Interviewer: The surface our antibody Fv covers is a patch of helices and loops on a leucine-rich repeat domain-containing protein from an unclassified Mameliella.

The target sequence, possibly a single domain, is: MEDEERLQELWLDGTAVTDLSPLARCRGLRQLSIRRTGVTDLSPLKGLPKLAVLDLTGSQVQDLRPILGLPALCEGEGEVGISFEDTPAALRDRALARIAETEDPEVRASDLVDHLTGGARLTGWRGDA

The starting Fv is: VH: EVQLVESGPGLVKPSETLSLTCTVSRFIDDYDYWTWIRQPPGKGLEWIGGIFVVGLTFYSSWAKSRVTISVDTSKNQFSLKLSSVTAADTAVYYCARGNLNTPPGPFAFDLWGQGTLVTVSS VL: DIQMTQSPSSLSASVGDRVTITCQSIKSIRDNRLGWYQQKPGKAPKLLIYEASSLQSGVPSRFSGSGSGTDFTLTISSLQPEDFATYYCAGYDSSSRQATFGQGTKVEIK

This is the structural model for those sequences.
Amino acid sequence: MEDEERLQELWLDGTAVTDLSPLARCRGLRQLSIRRTGVTDLSPLKGLPKLAVLDLTGSQVQDLRPILGLPALCEGEGEVGISFEDTPAALRDRALARIAETEDPEVRASDLVDHLTGGARLTGWRGDA
Amino acid sequence: EVQLVESGPGLVKPSETLSLTCTVSRFIDDYDYWTWIRQPPGKGLEWIGGIFVVGLTFYSSWAKSRVTISVDTSKNQFSLKLSSVTAADTAVYYCARGNLNTPPGPFAFDLWGQGTLVTVSS
Amino acid sequence: DIQMTQSPSSLSASVGDRVTITCQSIKSIRDNRLGWYQQKPGKAPKLLIYEASSLQSGVPSRFSGSGSGTDFTLTISSLQPEDFATYYCAGYDSSSRQATFGQGTKVEIK
Repeated sequence: MEDEERLQELWLDGTAVTDLSPLARCRGLRQLSIRRTGVTDLSPLKGLPKLAVLDLTGSQVQDLRPILGLPALCEGEGEVGISFEDTPAALRDRALARIAETEDPEVRASDLVDHLTGGARLTGWRGDA
Repeated sequence: EVQLVESGPGLVKPSETLSLTCTVSRFIDDYDYWTWIRQPPGKGLEWIGGIFVVGLTFYSSWAKSRVTISVDTSKNQFSLKLSSVTAADTAVYYCARGNLNTPPGPFAFDLWGQGTLVTVSS
Repeated sequence: DIQMTQSPSSLSASVGDRVTITCQSIKSIRDNRLGWYQQKPGKAPKLLIYEASSLQSGVPSRFSGSGSGTDFTLTISSLQPEDFATYYCAGYDSSSRQATFGQGTKVEIK
């Protein structure tokens, strides 16, 4: 239990990882990179209290809504950011593609949260509901 | 169909904390949006704030220092705590629902409780 | 902070009249995140219009909404006896993460 809180930064870039379930109890995690992985499902990350920096670039994520469960990313100040270029989410939605290209990571995160909370007009994550 | 029922004390003393609970008749989903709105007697509607069940909260600017909104999914309840009340906090308090995944969207409230009057008086 | 101003504050009208209520925001409302609500005495508000112009399920077609940006309008094309109520707009500003109601417009029988 305490060992799960010690992990603060994790880089899994280019690995064969697809299942983030082992991270669901890593309550100390502040930064995660899963670039160029087969990950599709972010739901195990929901509720992690300290996760503020998340790099999904080149992963297989389509549904970004689990990010709404990351208080440090959504409401935090300072070092926050989410990168999601070259994901199905960004490739299938022009608004998400534009947001993904935003240079300022705080503005990018803020714009993403606004987009995801916009309701019925969101595309790319409503189809299976 | 979904029903919302507000509950809590109808009388609260000045300087104390007003505490209300909204009970929802179905399982609460991670992306449901639940909000509190109040109406002082003879006056208009005033948005207090709301919560996406996954944890993201939104508060009106006046509420940020005094209000906590929380959810207990095991009881299908969400709650409002408003600290340091004065007579100005006397109002009918409503809970209401927004819809993230379907029209009319999370900030168009299509389902309301019947409301509960809270009076702040000595 | 977002502020919504309704006009008029009250009006008197007869059954059959066309009624128009306006709502003005200090800030532009992105993606038409504005709704219209009806409230009768002693009752909870009822959503009439969402996204500025979309009619909520079960609401009579005599209600319509229009507008964008900072200026929005609710129209009742032919007022009915059950329409005497108070009407509110509500808008959402994503930059401040604030929703707010207008001050209300009371529609009374003449």

Numbering runs sequentially along each chain, with no antibody scheme. What does that patch offer?

Designer: Charged side chains, including K46, R65, E75, D114 and R121, alongside uncharged residues such as L68 and T117. I label binder residues HC for heavy chain and LC for light chain; unlabelled residues are the target's. Every structure and effect here is a model's prediction, plausible but untested by experiment. Each mutant is compared with the parent, meaning the best design up to that point.

Interviewer: Before I put HC I28L/N101D on the order sheet, does it hurt binding?

Designer: No, it is predicted to help, and this mutant becomes the parent. HC N101, in CDR-H3, hydrogen bonds to R65 and uses its backbone to bond with R126. Aspartate gives up the R126 link but lies against R65 and forms a salt bridge, a natural pairing of opposite charges. HC 28, in CDR-H1, has no lasting contact as either residue. The salt bridge is the tempting explanation, but the changes come together, so neither can take the credit alone.

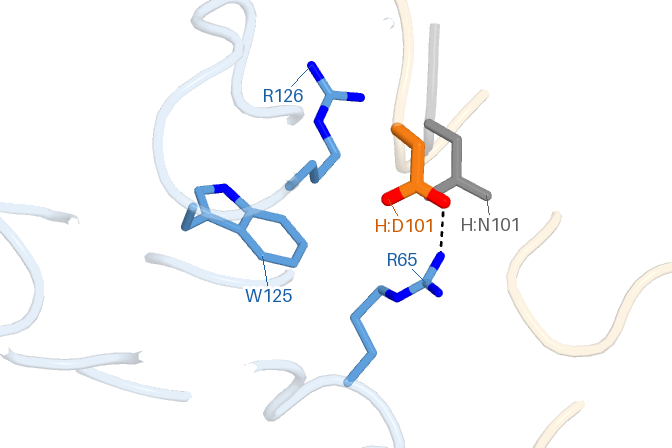
HC N101D beside R65, W125 and R126, with the old side chain gray, the new one orange and target residues blue. Dashes in these pictures mark polar contacts in a single prediction; the text counts only contacts that most of the models share.

Interviewer: I'm tempted to drop LC R97V from the panel. Would I miss a better binder?

Designer: No, drop it; predicted binding falls sharply. LC R97 reaches from CDR-L3 to hydrogen bond with the backbone of C74. Valine has neither the length nor a side-chain donor, so that anchor presumably goes. The model cannot place this mutant reliably, which leaves its contacts unknown.

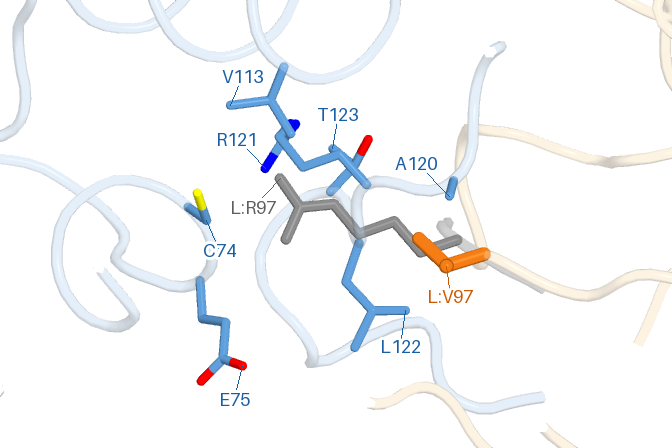
LC R97V with nearby target residues, including C74, E75 and V113.

Interviewer: I'm thinking about LC Y92G. Worth it?

Designer: Probably not; a large loss of binding is predicted. LC Y92, in CDR-L3, only grazes D114, and glycine loses even that. The wider effects are in the other chain: HC L56 leaves E75, and HC P106 and HC F107 leave T117, although HC F58 settles against it. I infer that the tyrosine supports the neighbouring loops, which a small, flexible glycine cannot do.

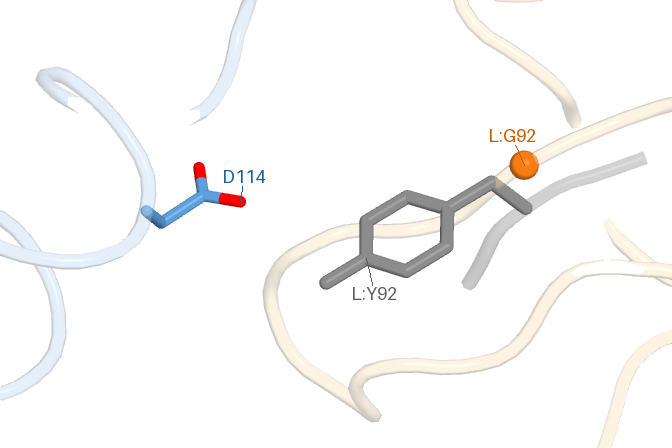
LC Y92G with target residue D114.

Interviewer: Would ordering HC V54W cost us any binding?

Designer: Yes, the prediction is that binding suffers badly. HC V54, in CDR-H2, nestles against K46, L68 and G69. Tryptophan is also hydrophobic but much bulkier, and may simply not fit there. That is an inference, since the mutant yields no trustworthy bound structure.

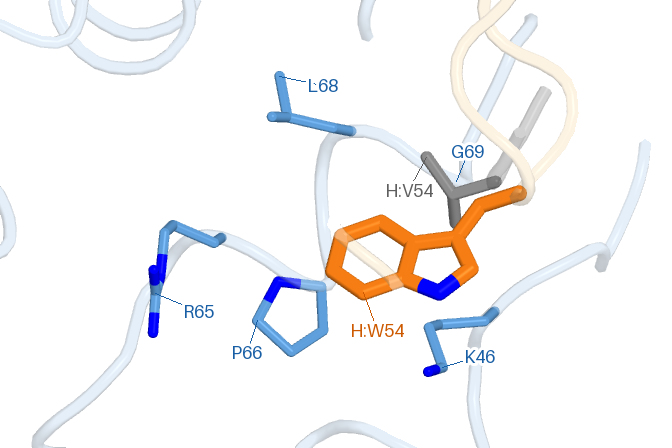
HC V54W among K46, R65, P66, L68 and G69.

Interviewer: If I leave out LC Y92F, am I passing up a better binder?

Designer: No, leave it out; predicted binding declines, though less than with glycine. Phenylalanine brushes D114 just as tyrosine does, so the contacts don't explain the loss. Taken together, the two substitutions suggest that the ring does much of the work and the hydroxyl adds something more.

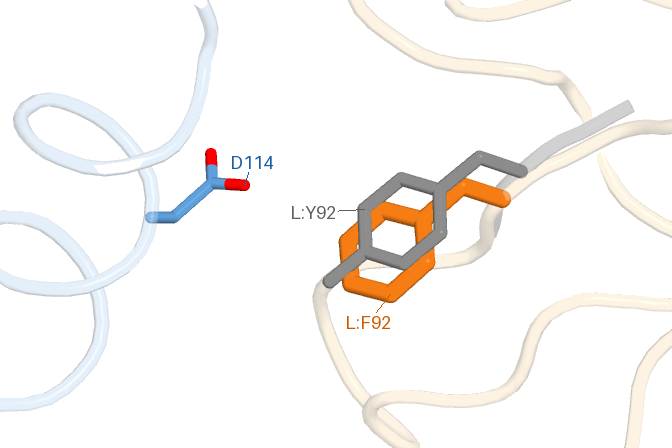
LC Y92F with target residue D114.

Interviewer: What about LC A99L? Is it worth making?

Designer: Probably, yes. A gain in binding is predicted, and the change is carried into the parent. Neither alanine nor leucine at this CDR-L3 position holds a contact with the target, so the interface offers no explanation. The larger side chain might fill space within the Fv and steady the loop, but that is conjecture.

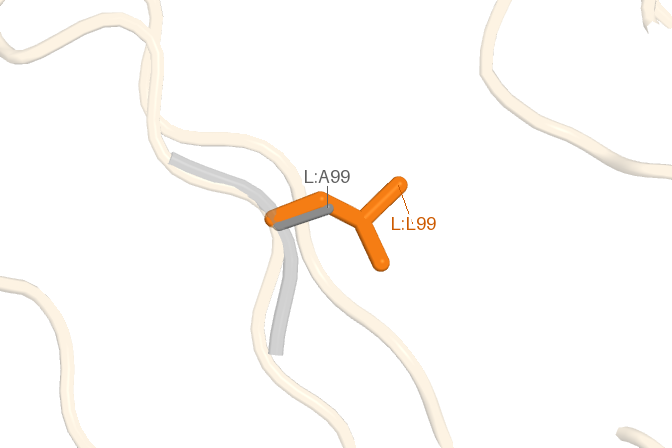
LC A99L, with no target residue close enough to be drawn.

Interviewer: Before HC F58L goes on the order sheet, does it harm binding?

Designer: No, modelled binding improves, so this is the new parent. HC F58, in CDR-H2, makes only glancing contact with T117 in the design it is compared with, and leucine stays clear of the target. No new contact at that position accounts for the gain. Perhaps a smaller hydrophobic side chain lets its neighbours settle more comfortably.

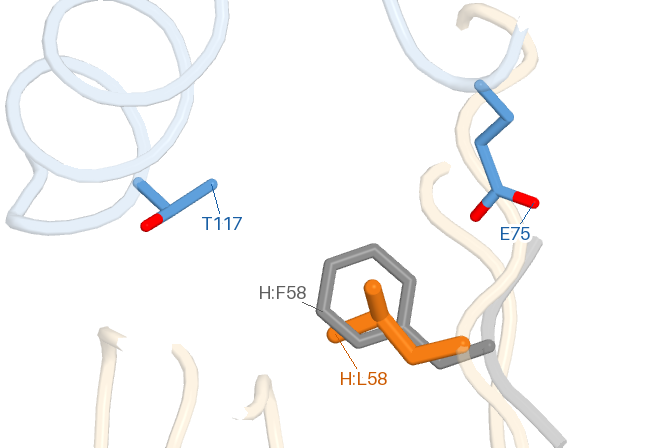
HC F58L near E75 and T117.

Interviewer: Suppose I cut HC L58R from the panel. Do I lose a better binder?

Designer: No, cut it; binding is expected to be much weaker. Arginine does form a salt bridge with E75, where leucine makes no contact. HC P106 also gains contact with T117, and LC R97 a hydrogen bond to S110. But HC L100 loses its backbone hydrogen bond with A120, and HC F107 comes off T117. My reading is that accommodating the long, charged side chain disturbs how CDR-H3 sits, at a cost the salt bridge cannot repay.

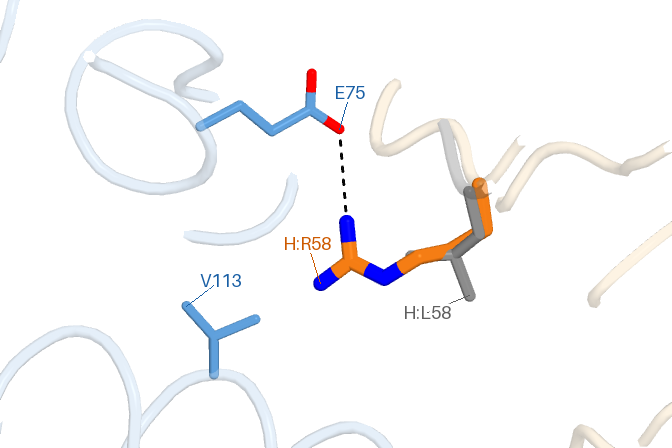
HC L58R near E75 and V113.

Interviewer: I'm considering HC V54T. Worth a try?

Designer: Probably not; predicted binding drops steeply. The parent's valine rests against K46 and L68. Threonine has nearly the same shape but trades a methyl for a hydroxyl, which is costly to bury without a partner. As with tryptophan, the model finds no dependable way to dock it. The two results suggest that this spot demands both small size and nonpolar character.

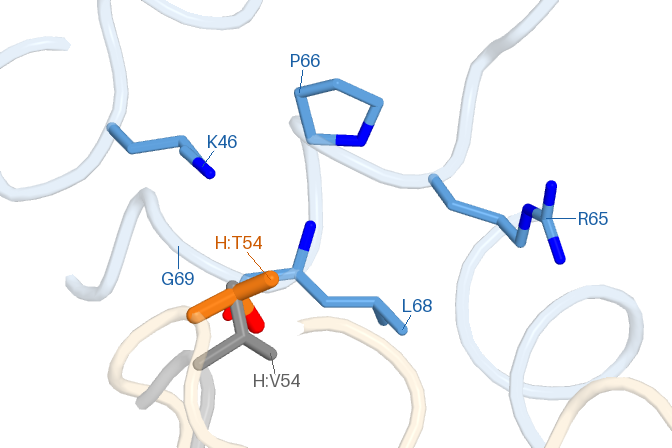
HC V54T among K46, R65, P66, L68 and G69.

Interviewer: Does the combination HC N99S/LC S94Y hurt binding, if I order it?

Designer: No, it is essentially neutral in the predictions, and the parent stays. HC 99, in CDR-H3, keeps away from the target as asparagine or serine. LC S94, in CDR-L3, lies against D114, and tyrosine does the same, so the ring finds no new partner. Both positions look tolerant, though opposing effects could be cancelling.

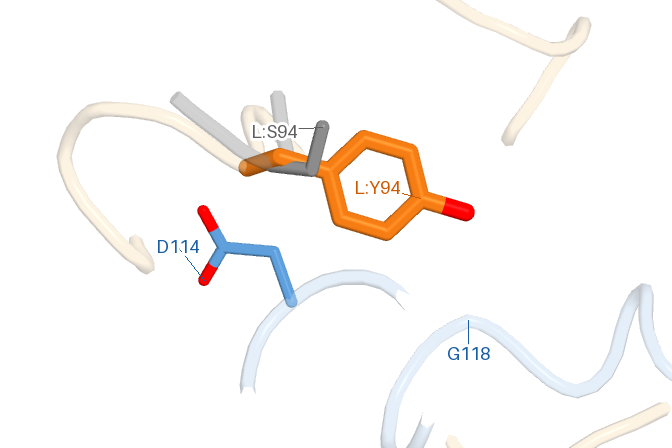
LC S94Y with D114 and G118.

Interviewer: I'm inclined to skip HC A108G. Would that mean missing an improvement?

Designer: No, it is predicted to bind about the same, so it isn't carried forward. Neither residue at this CDR-H3 position engages the target. Its neighbour HC F107 does lose contact with T117, perhaps because glycine loosens the loop. That suggests losing this contact is not enough, by itself, to explain the large declines with LC Y92G and HC L58R.

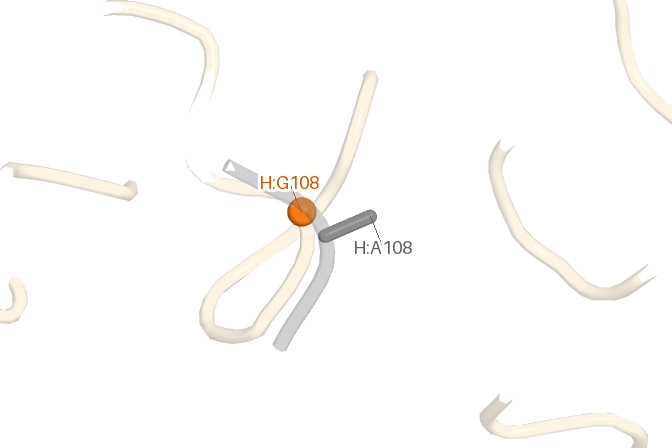
HC A108G, with no target residue close enough to be drawn.

Interviewer: How about HC L100V/LC R33Q? Worth it?

Designer: Probably not; the model predicts far weaker binding. HC L100, in CDR-H3, fits against R65, T117 and G119, and its backbone hydrogen bonds to that of A120. The shorter valine only skims L116 and R121. LC R33, in CDR-L1, hydrogen bonds to the backbone of D114, whereas glutamine just brushes G118 and G119. The whole Fv shifts, bringing HC P106 against G118 and LC D31 against A120. Those new contacts apparently don't compensate, and I can't say which change does more damage.

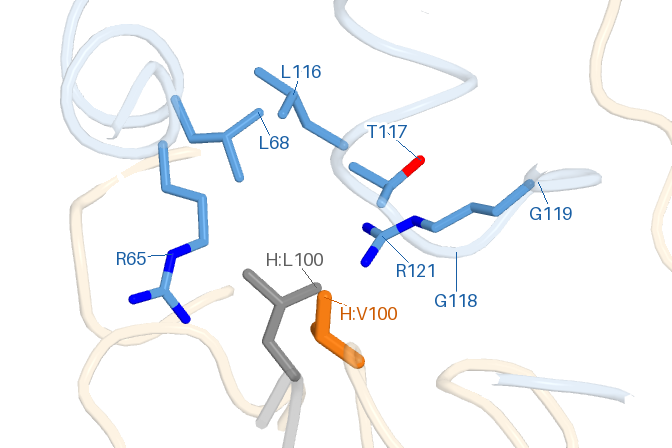
HC L100V with surrounding target residues, including R65, L116, T117, G119 and R121.

Interviewer: Before I order HC T57S, tell me: does binding suffer?

Designer: No, the computed effect is about neutral, and we keep the parent. HC T57, in CDR-H2, holds no persistent contact in the parent, and serine comes only into light contact with E75. Both are small residues with a hydroxyl, and the missing methyl seems to matter little.

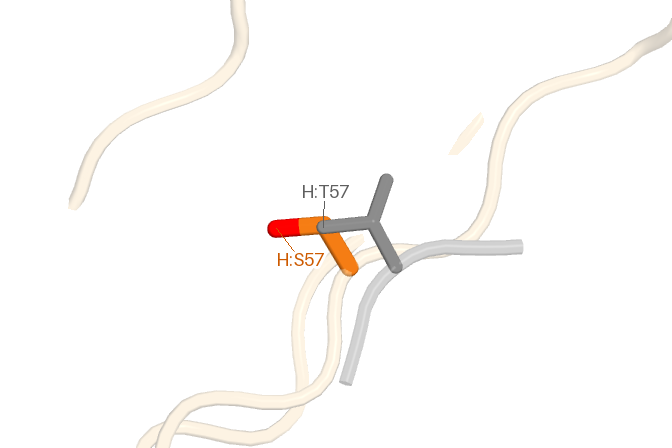
HC T57S, with no target residue close enough to be drawn.

Interviewer: Would dropping LC S53E from the panel lose us a better binder?

Designer: No, expected binding is much the same, so the parent stands. This CDR-L2 position makes no sustained contact as serine or glutamate. The added negative charge finds no partner on the target, which probably explains the indifference.

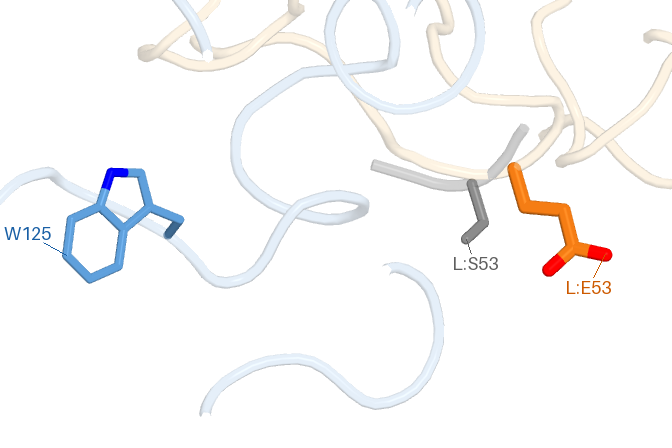
LC S53E with target residue W125.

Interviewer: I'm thinking about HC Y31V. Is that worthwhile?

Designer: Probably not; binding is predicted to fall a long way. HC Y31, in CDR-H1, lies against R65, and aromatic rings make good partners for arginine's flat, charged end. Valine scarcely reaches it. HC L100 also loses its contact with R65 and its backbone bond to A120, so the tyrosine may help hold both the arginine and CDR-H3 in position.

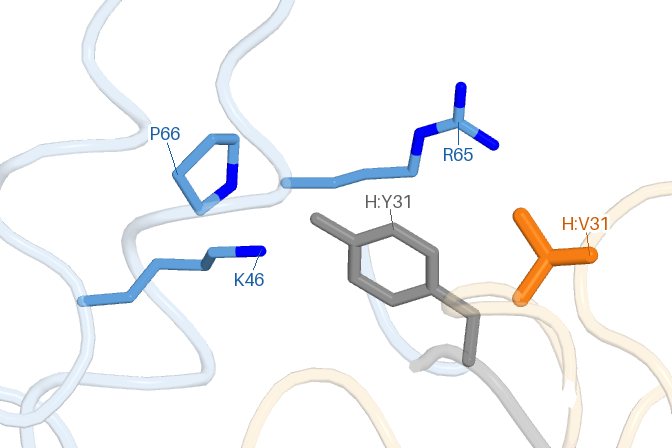
HC Y31V near K46, R65 and P66.

Interviewer: Which design comes out best overall?

Designer: The one carrying HC I28L/F58L/N101D and LC A99L. It is predicted to bind far better than the starting Fv, with a confidently modelled interface.

Its sequence is: VH: EVQLVESGPGLVKPSETLSLTCTVSRFLDDYDYWTWIRQPPGKGLEWIGGIFVVGLTLYSSWAKSRVTISVDTSKNQFSLKLSSVTAADTAVYYCARGNLDTPPGPFAFDLWGQGTLVTVSS VL: DIQMTQSPSSLSASVGDRVTITCQSIKSIRDNRLGWYQQKPGKAPKLLIYEASSLQSGVPSRFSGSGSGTDFTLTISSLQPEDFATYYCAGYDSSSRQLTFGQGTKVEIK

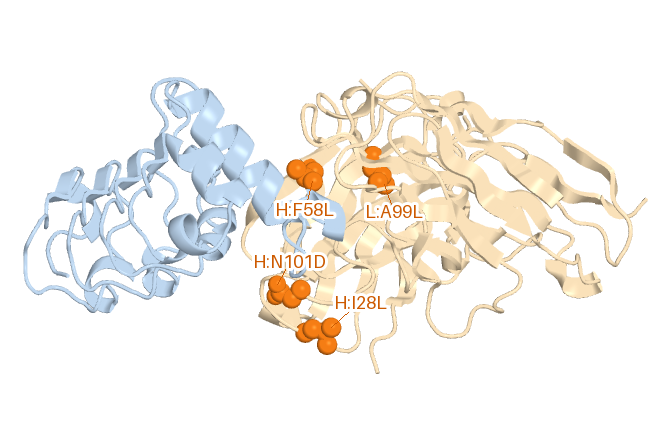
The whole final complex, with the target pale blue, the binder pale orange and the side chains that differ from the start as orange spheres.

Interviewer: So what does this target want from a binder?

Designer: The predictions favor surrounding R65 with an aromatic ring at HC 31, leucine at HC 100 and aspartate at HC 101, although the last two are only tested in paired changes. They favor small, nonpolar valine at HC 54 against K46 and L68, and arginine at LC 97 reaching the backbone of C74. The bond from LC R33 to the backbone of D114 looks worth keeping, as does the one between HC L100 and A120, which disappears in several of the weakest mutants.

Salt bridges from HC D30 to K46 and LC E51 to R121 also contribute to the modelled interface, along with HC F52 against T117 and HC L56 against L68 and C74, but those positions are never varied. Just behind the interface, the predictions prefer tyrosine at LC 92 and leucine at HC 58 and LC 99. They argue against bulk or polarity at HC 54, shortening the side chains that reach the target at HC 31 and LC 97, and chasing a salt bridge with E75 from HC 58 at the expense of how CDR-H3 sits.